# Side-chain replacements in a minibinder against cytochrome b-c1 complex subunit 6

The target is cytochrome b-c1 complex subunit 6 from Sauria.

Target sequence: KVGSVEDPLTTLREHCEQIEKCVKARERLEECNARVSSKSHTEEKCTEELFDFLHARDHCVSLFLYNILK

Starting binder sequence: LKKMLDQSLIDEILKRLKGKELKAAILKLYIKIYDIYIQAASDAIDDLENSEYAESEKSRKEIYELKTPRKEFIQAKESLEKKLAQ

The two are predicted to dock like this:
């Protein structure tokens, strides 16, 4: 059933990707990627949207672990 | 770019851990997280430096604003790696 401690942490990360804040951030990232890809000449990059998504997911992971371990 | 994990929360989690195996797994998780951040910043920097706009003031500012947090991510990762090596 459980092979290692890493399996629950992977599950947690995947759960955190499903929260509303993360879903919205991923949608904004995908919209930005589509917009940038449709342009032939642009300085626009989607770096902020990517970090917003990563930060939201990983913040959720950290809060969950804190609550479990307290 | 002002993205950093909440270091005080990470430190608190590490302080409360029981068992060497659980601590190692949590350290490895955050090391992977920082690796992702370092790679994302490096990819963004590479994209800007290779673009037709590489010498623009906007691109130079964005590159600087990425290198600063990337350095912080690298330092944070190294700190976690030292803790893992104990």

All structures and changes in binding described here are computational predictions, and none has been measured.

1. I10Y/L29V is predicted to be damaging relative to the starting design, which remains the incumbent. Ile10, in the binder's first helix, only grazes target Ser62, while Leu29, in its second helix, rests against target Leu9. The variant cannot be placed reliably on the target, so its contacts are unknown. A bulky tyrosine may crowd the interface, or the shorter valine may loosen a hydrophobic contact, but the two effects cannot be separated.

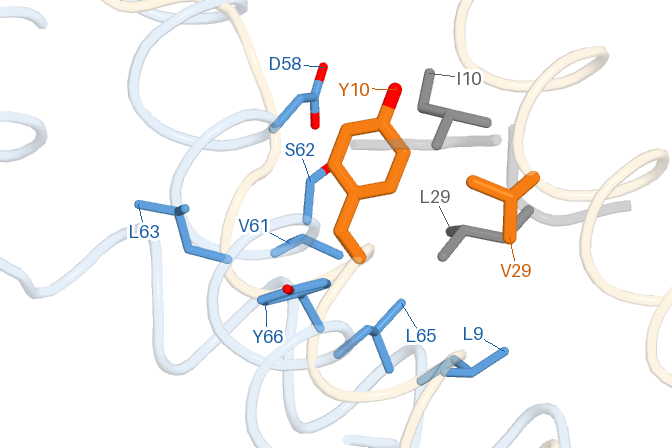
I10Y/L29V laid onto the earlier design's pose near target Leu9, Ser62, Leu65 and Tyr66, with old side chains gray, new ones orange and target residues blue. These views use one predicted model apiece and draw its polar contacts as dashes; the text follows the consensus of the predictions, so the two can differ.

2. L22A/F73G is predicted to be tolerated, without a gain, and is not kept. Binder Leu22, in the second helix, lies just within reach of target Val5 and Leu69, and Phe73, in the third, brushes target Phe51. Neither smaller residue holds a steady contact. Target Phe51 also loses binder Tyr37 but gains binder Leu66. The two large side chains apparently add little to this incumbent's interface.

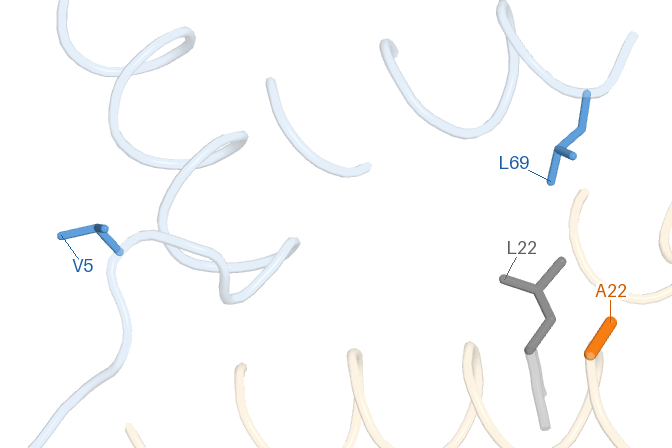
L22A with target Val5 and Leu69.

3. With L17A, predicted affinity is much higher, and the variant becomes the incumbent. Leu17, in the loop after the binder's first helix, lies against target Leu69, which alanine hardly reaches. Meanwhile, binder Arg16 gains hydrogen bonds to the backbone of target Tyr66 and Leu69, and binder Tyr53 meets target His41. The smaller side chain may let the end of the helix settle better against the target, outweighing the reduced hydrophobic contact.

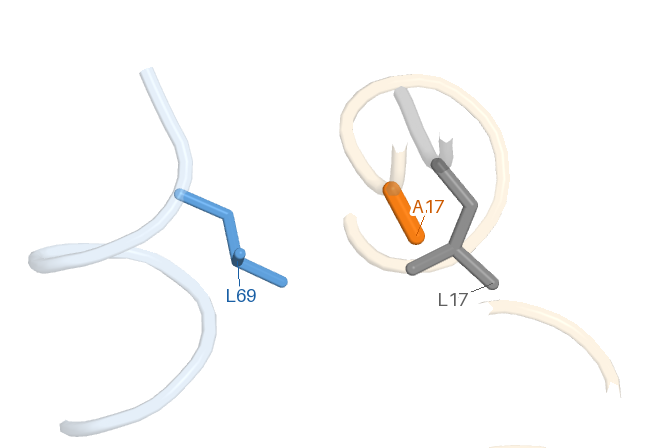
L17A beside target Leu69.

4. K32E is predicted to be advantageous and is carried forward. In the binder's second helix, Lys32 has marginal contact with target Arg13, another positively charged residue. Glutamate forms a salt bridge with that arginine, and binder Met4 gains packing against target Phe51, Leu54 and His55. The benefit could come from relieving charge repulsion as much as from creating the new pair.

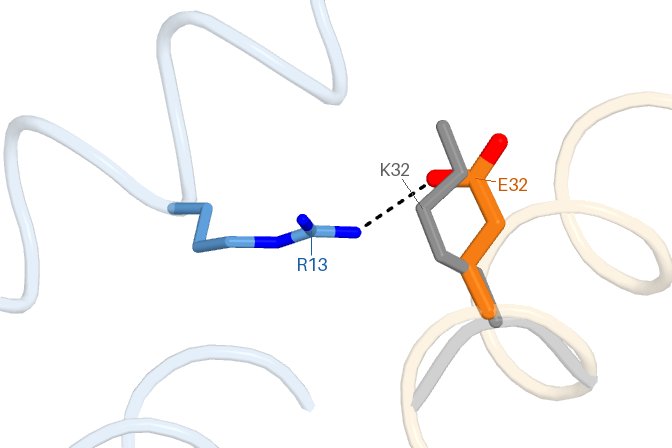
K32E beside target Arg13.

5. I36E/L48W gives higher predicted affinity, and both replacements enter the incumbent. Both lie in the binder's second helix. Glu36 retains the contact that isoleucine makes with target Leu54 and adds a salt bridge to target Arg57. Trp48 retains leucine's contact with target Lys45 and extends to target Glu43. Glutamate plausibly suits a site flanked by arginine, and a broad ring can cover the carbon segments of charged side chains, but this trial isolates neither contribution.

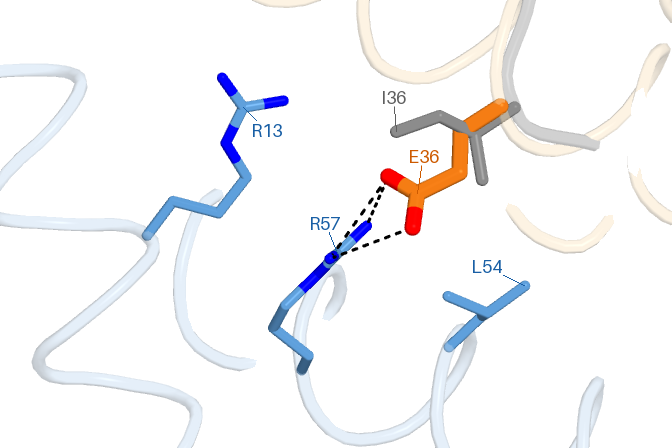
I36E among target Arg13, Leu54 and Arg57.

6. Predicted affinity is lower with Y30S, so the incumbent stands. Tyr30, in the binder's second helix, hydrogen-bonds to target Ser62 and lies against target Leu65, whereas serine has no lasting contact. Binder Leu5 and Phe73 also lose their respective contacts with target Asp58 and Phe51, although the backbone of binder Lys3 gains a hydrogen bond to target His55. Serine preserves a hydroxyl group, but probably lacks the reach and packing surface that the ring provides.

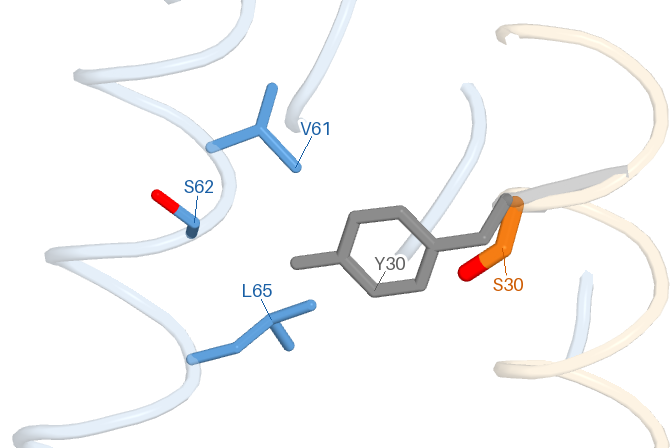
Y30S with target Val61, Ser62 and Leu65.

7. R16V/P69M is predicted to be advantageous, and this variant takes over as the incumbent. At the end of the binder's first helix, Val16 gives up arginine's hydrogen bonds to target Tyr66 but still contacts target Tyr66, Leu69 and Lys70. In the third helix, Met69 reaches target Phe51, where proline has no steady partner.

The binder's N-terminal loop also rearranges its contacts. Lys3 gains target Phe51 and a salt bridge to target Asp52, while Leu1 leaves target Phe51. Binder Met4 exchanges packing against target Phe51 and Leu54 for a backbone hydrogen bond to target His55. Covering the aromatic ring with a flexible, nonpolar methionine is a plausible source of the gain, although neither replacement is tested alone.

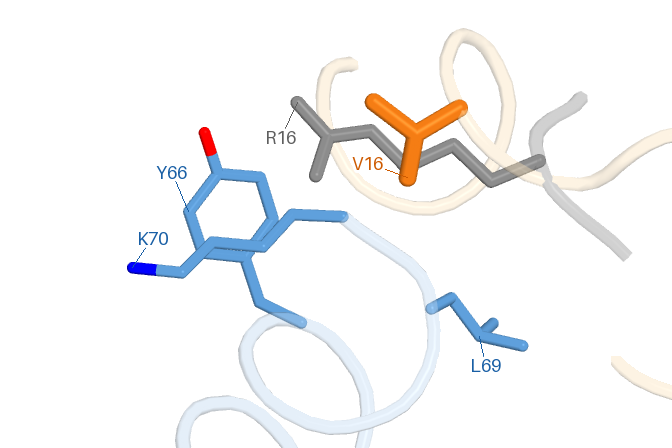
R16V with target Tyr66, Leu69 and Lys70.

8. A44F leaves predicted affinity about the same and is not adopted. Ala44, in the binder's second helix, only skims target Thr47. Phenylalanine spreads across target Lys45, Cys46, Thr47, Leu50 and Phe51, but binder Trp48 loses its hydrogen bond to target Thr47, and binder Leu29 parts from target Leu65. These losses may offset the new packing, so a larger contact patch need not mean a better design.

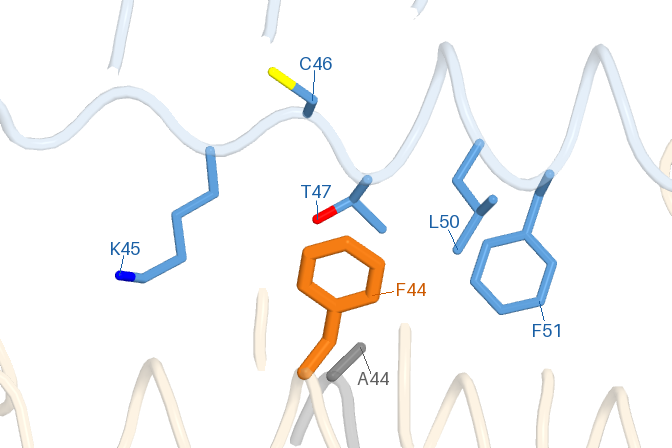
A44F among target Lys45, Cys46, Thr47, Leu50 and Phe51.

9. I33V/Y53F is predicted to be neutral, leaving the incumbent in place. In the binder's second helix, valine meets target Leu9 and Asp58 just as Ile33 does. In the following loop, phenylalanine keeps the contacts of Tyr53 with target Thr42 and Glu43 and adds target His41. Binder Leu29 loses target Leu65. Both replacements are conservative, and the result suggests that neither the extra methyl group nor the hydroxyl is essential.

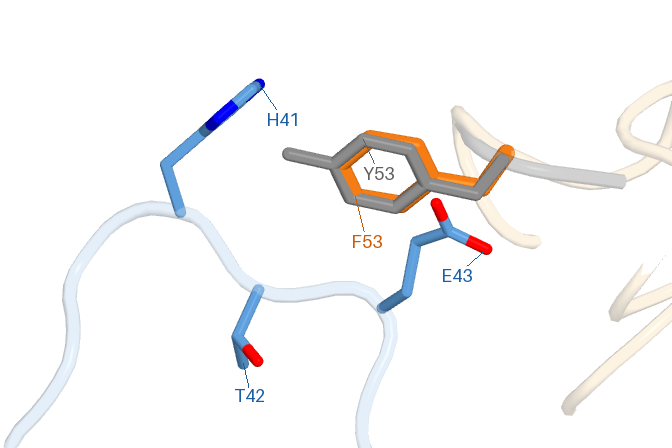
Y53F with target His41, Thr42 and Glu43.

10. W48A is predicted to be tolerated, and the incumbent is unchanged. Binder Trp48 lies along target Lys45 and hydrogen-bonds to target Thr47, while alanine keeps only a faint contact with the lysine. Binder Asp47 also loses that lysine, and binder Tyr53 gains a hydrogen bond to the backbone of target Thr42. The ring appears dispensable here, which points indirectly to I36E as the more useful replacement in trial 5.

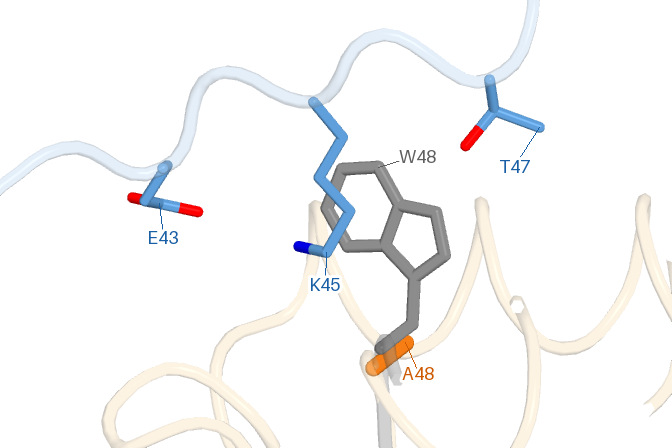
W48A near target Glu43, Lys45 and Thr47.

11. Predicted affinity is essentially unchanged by W48H, which is not retained. Histidine preserves the packing against target Lys45 but not the hydrogen bond to target Thr47, and binder Asp47 again loses its contact with the lysine. Together with the alanine variant, this suggests that the far end of the second helix is fairly indifferent to side-chain size.

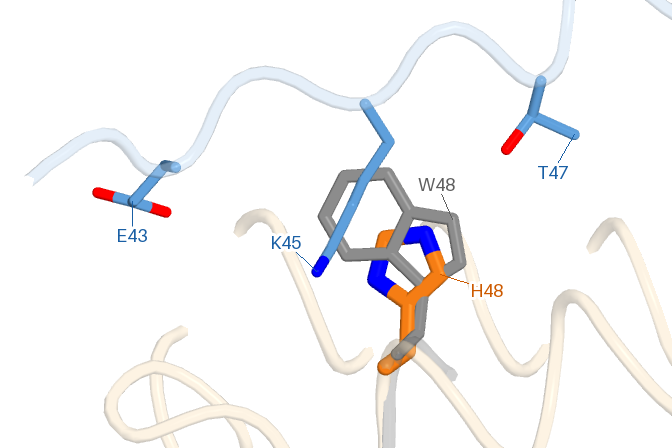
W48H near target Glu43, Lys45 and Thr47.

12. I33L/A40L is predicted to be damaging and is set aside. Binder Leu33 keeps isoleucine's partners, target Leu9 and Asp58. Further along the second helix, Leu40 adds target Leu54 to alanine's contact with target Phe51. However, binder Tyr37 loses its hydrogen bond to the backbone of target Leu54, and binder Glu36 comes close to the similarly charged target Asp58. Extra bulk at position 40 may displace the helix, although the altered branching at position 33 could also contribute.

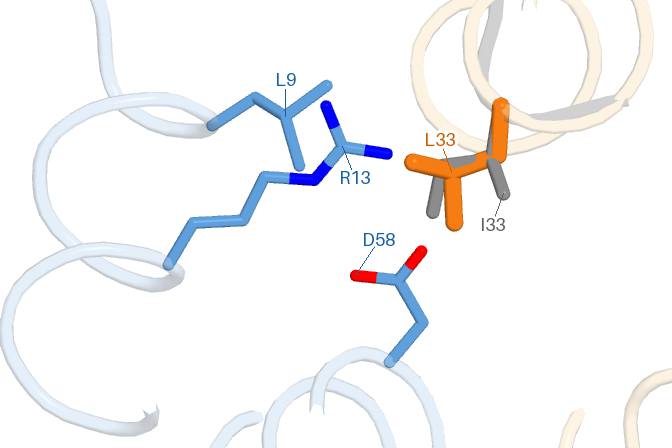
I33L with target Leu9, Arg13 and Asp58.

13. L29M makes no appreciable difference to predicted affinity, so leucine stays. Binder Leu29 spans target Leu9 and Leu65, whereas methionine contacts only the former. Target Leu65 also loses binder Tyr30 but picks up binder Ile26. This hydrophobic patch seems able to redistribute its packing around a nonpolar side chain of similar size.

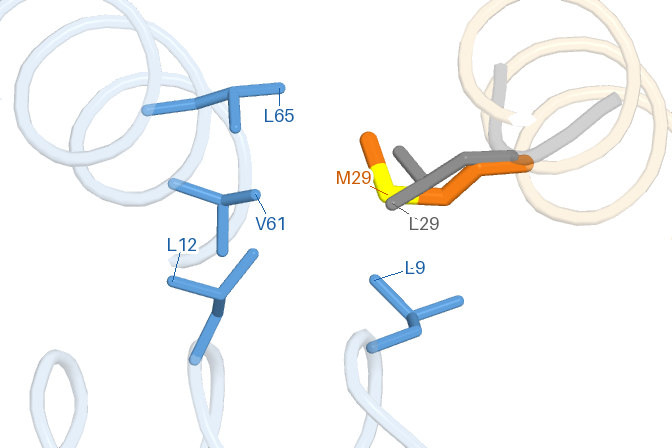
L29M among target Leu9, Leu12, Val61 and Leu65.

14. E32L is predicted to be tolerated but does not displace the incumbent. In the current model, binder Glu32 no longer has its salt bridge to target Arg13. It rests on target Leu9, close to the negative charge of target Asp7. Leucine contacts target Glu6 and Leu9, and binder Lys28 gains target Val5. Since an uncharged residue serves about as well, the gain in trial 4 may owe more to removing lysine than to adding an acid.

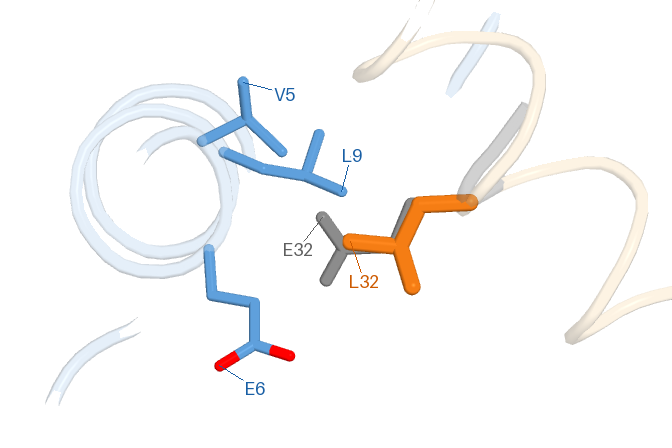
E32L with target Val5, Glu6 and Leu9.

15. With E36Q, predicted affinity holds roughly level, and glutamate is kept. Binder Glu36 pairs with target Arg13 in the incumbent, and glutamine turns that salt bridge into a hydrogen bond. Binder Leu29 loses its contact with target Leu65. A polar group able to accept a hydrogen bond from arginine appears sufficient, even without a full negative charge.

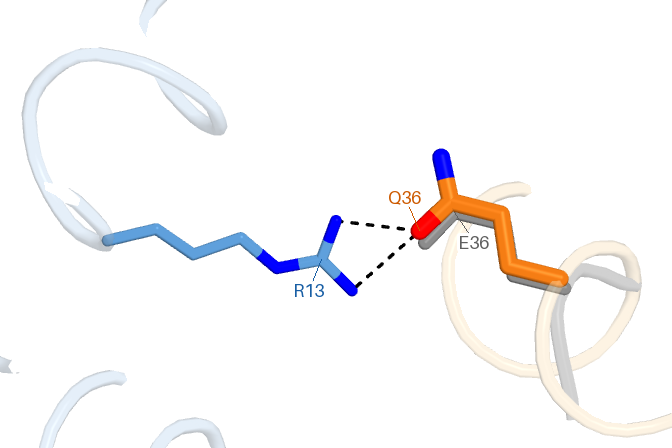
E36Q beside target Arg13.

16. K3F is predicted to be neutral and is not carried forward. Lys3, in the binder's N-terminal loop, leans on target Phe51 and forms a salt bridge with target Asp52. Phenylalanine contacts both but cannot pair charges. Aromatic packing may compensate, or the salt bridge may be worth little, as is common where water competes for charged groups.

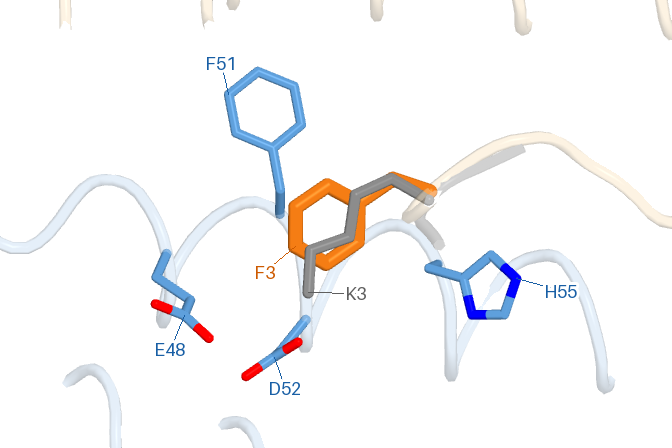
K3F among target Glu48, Phe51, Asp52 and His55.

17. V16F/A40T yields about the same predicted affinity as the incumbent, which stands. Binder Phe16 meets the same target residues as valine: Tyr66, Leu69 and Lys70. Binder Thr40 keeps target Phe51 and adds target Leu50 and Leu54. Binder Glu36 gains a salt bridge to target Arg57 but also approaches target Asp58, effects that may cancel. Unlike the variant in trial 12, this one preserves the hydrogen bond from binder Tyr37 to the target backbone, consistent with room for modest growth at position 40.

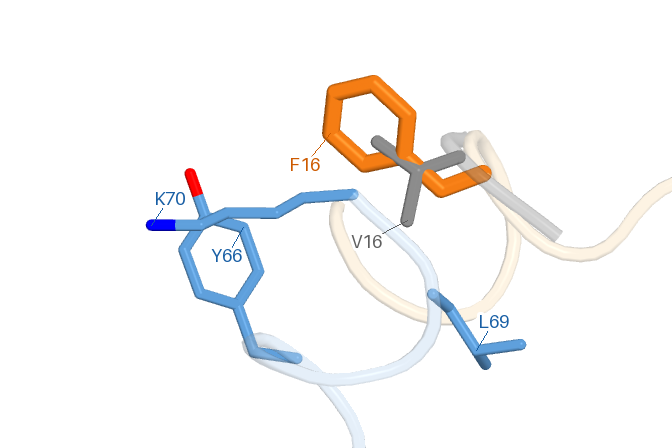
V16F with target Tyr66, Leu69 and Lys70.

18. E52S is predicted to be tolerated, with no advantage over the incumbent. Glu52, in the loop after the binder's second helix, hydrogen-bonds to target His41, while the shorter serine makes no persistent contact. This bond at the edge of the interface probably contributes little.

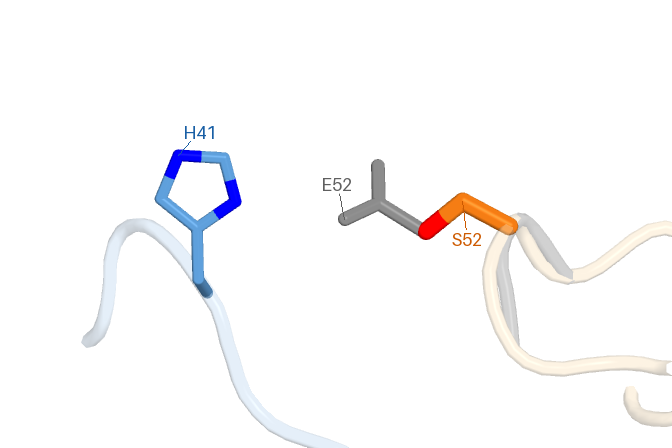
E52S beside target His41.

The best design is the incumbent established in trial 7, which carries R16V/L17A/K32E/I36E/L48W/P69M. Its predicted affinity is much higher than that of the starting design, and its interface is modelled with confidence.

Final binder sequence: LKKMLDQSLIDEILKVAKGKELKAAILKLYIEIYDEYIQAASDAIDDWENSEYAESEKSRKEIYELKTMRKEFIQAKESLEKKLAQ

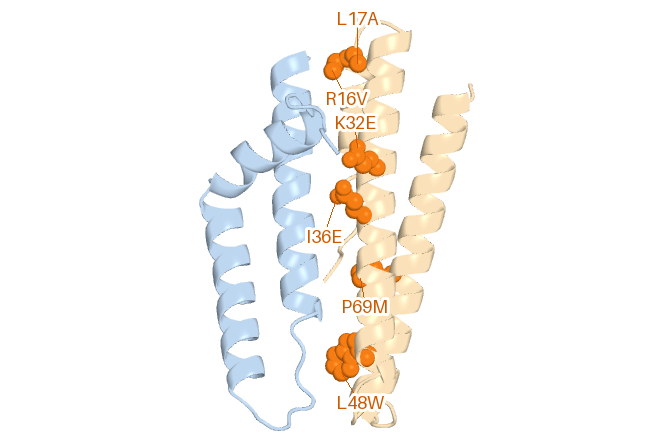
The whole final complex, with the target pale blue, the binder pale orange and the side chains that differ from the start as orange spheres.

The predictions favor a binder that covers two largely hydrophobic areas of this target. In one, binder Leu9, Ile13, Val16, Leu29, Tyr30 and Ile33 together cover target Leu9, Leu63, Leu65, Tyr66 and Leu69. Position 30 has the clearest preference, for a side chain such as tyrosine that can both pack and reach target Ser62 with a hydrogen bond. Position 17 does much better with alanine than with leucine, and position 29 accepts leucine or methionine. In the other area, binder Lys3, Ala40, Met69 and Phe73 surround target Phe51. Beside them, binder Tyr37 hydrogen-bonds to target Asp58 and the backbone of target Leu54, although no replacement tests its importance.

Near target Arg13 and Arg57, the predictions favor glutamate or leucine over lysine at binder position 32, and a hydrogen-bond acceptor such as glutamate or glutamine at position 36. Binder positions 3, 44, 48 and 52 are permissive, with little predicted effect from the contacts added or removed. The features to avoid are a short side chain at position 30, leucine's bulk at 17 and a positive charge at 32. The pairs I10Y/L29V and I33L/A40L are also disfavored, although the responsible replacement in each is unresolved.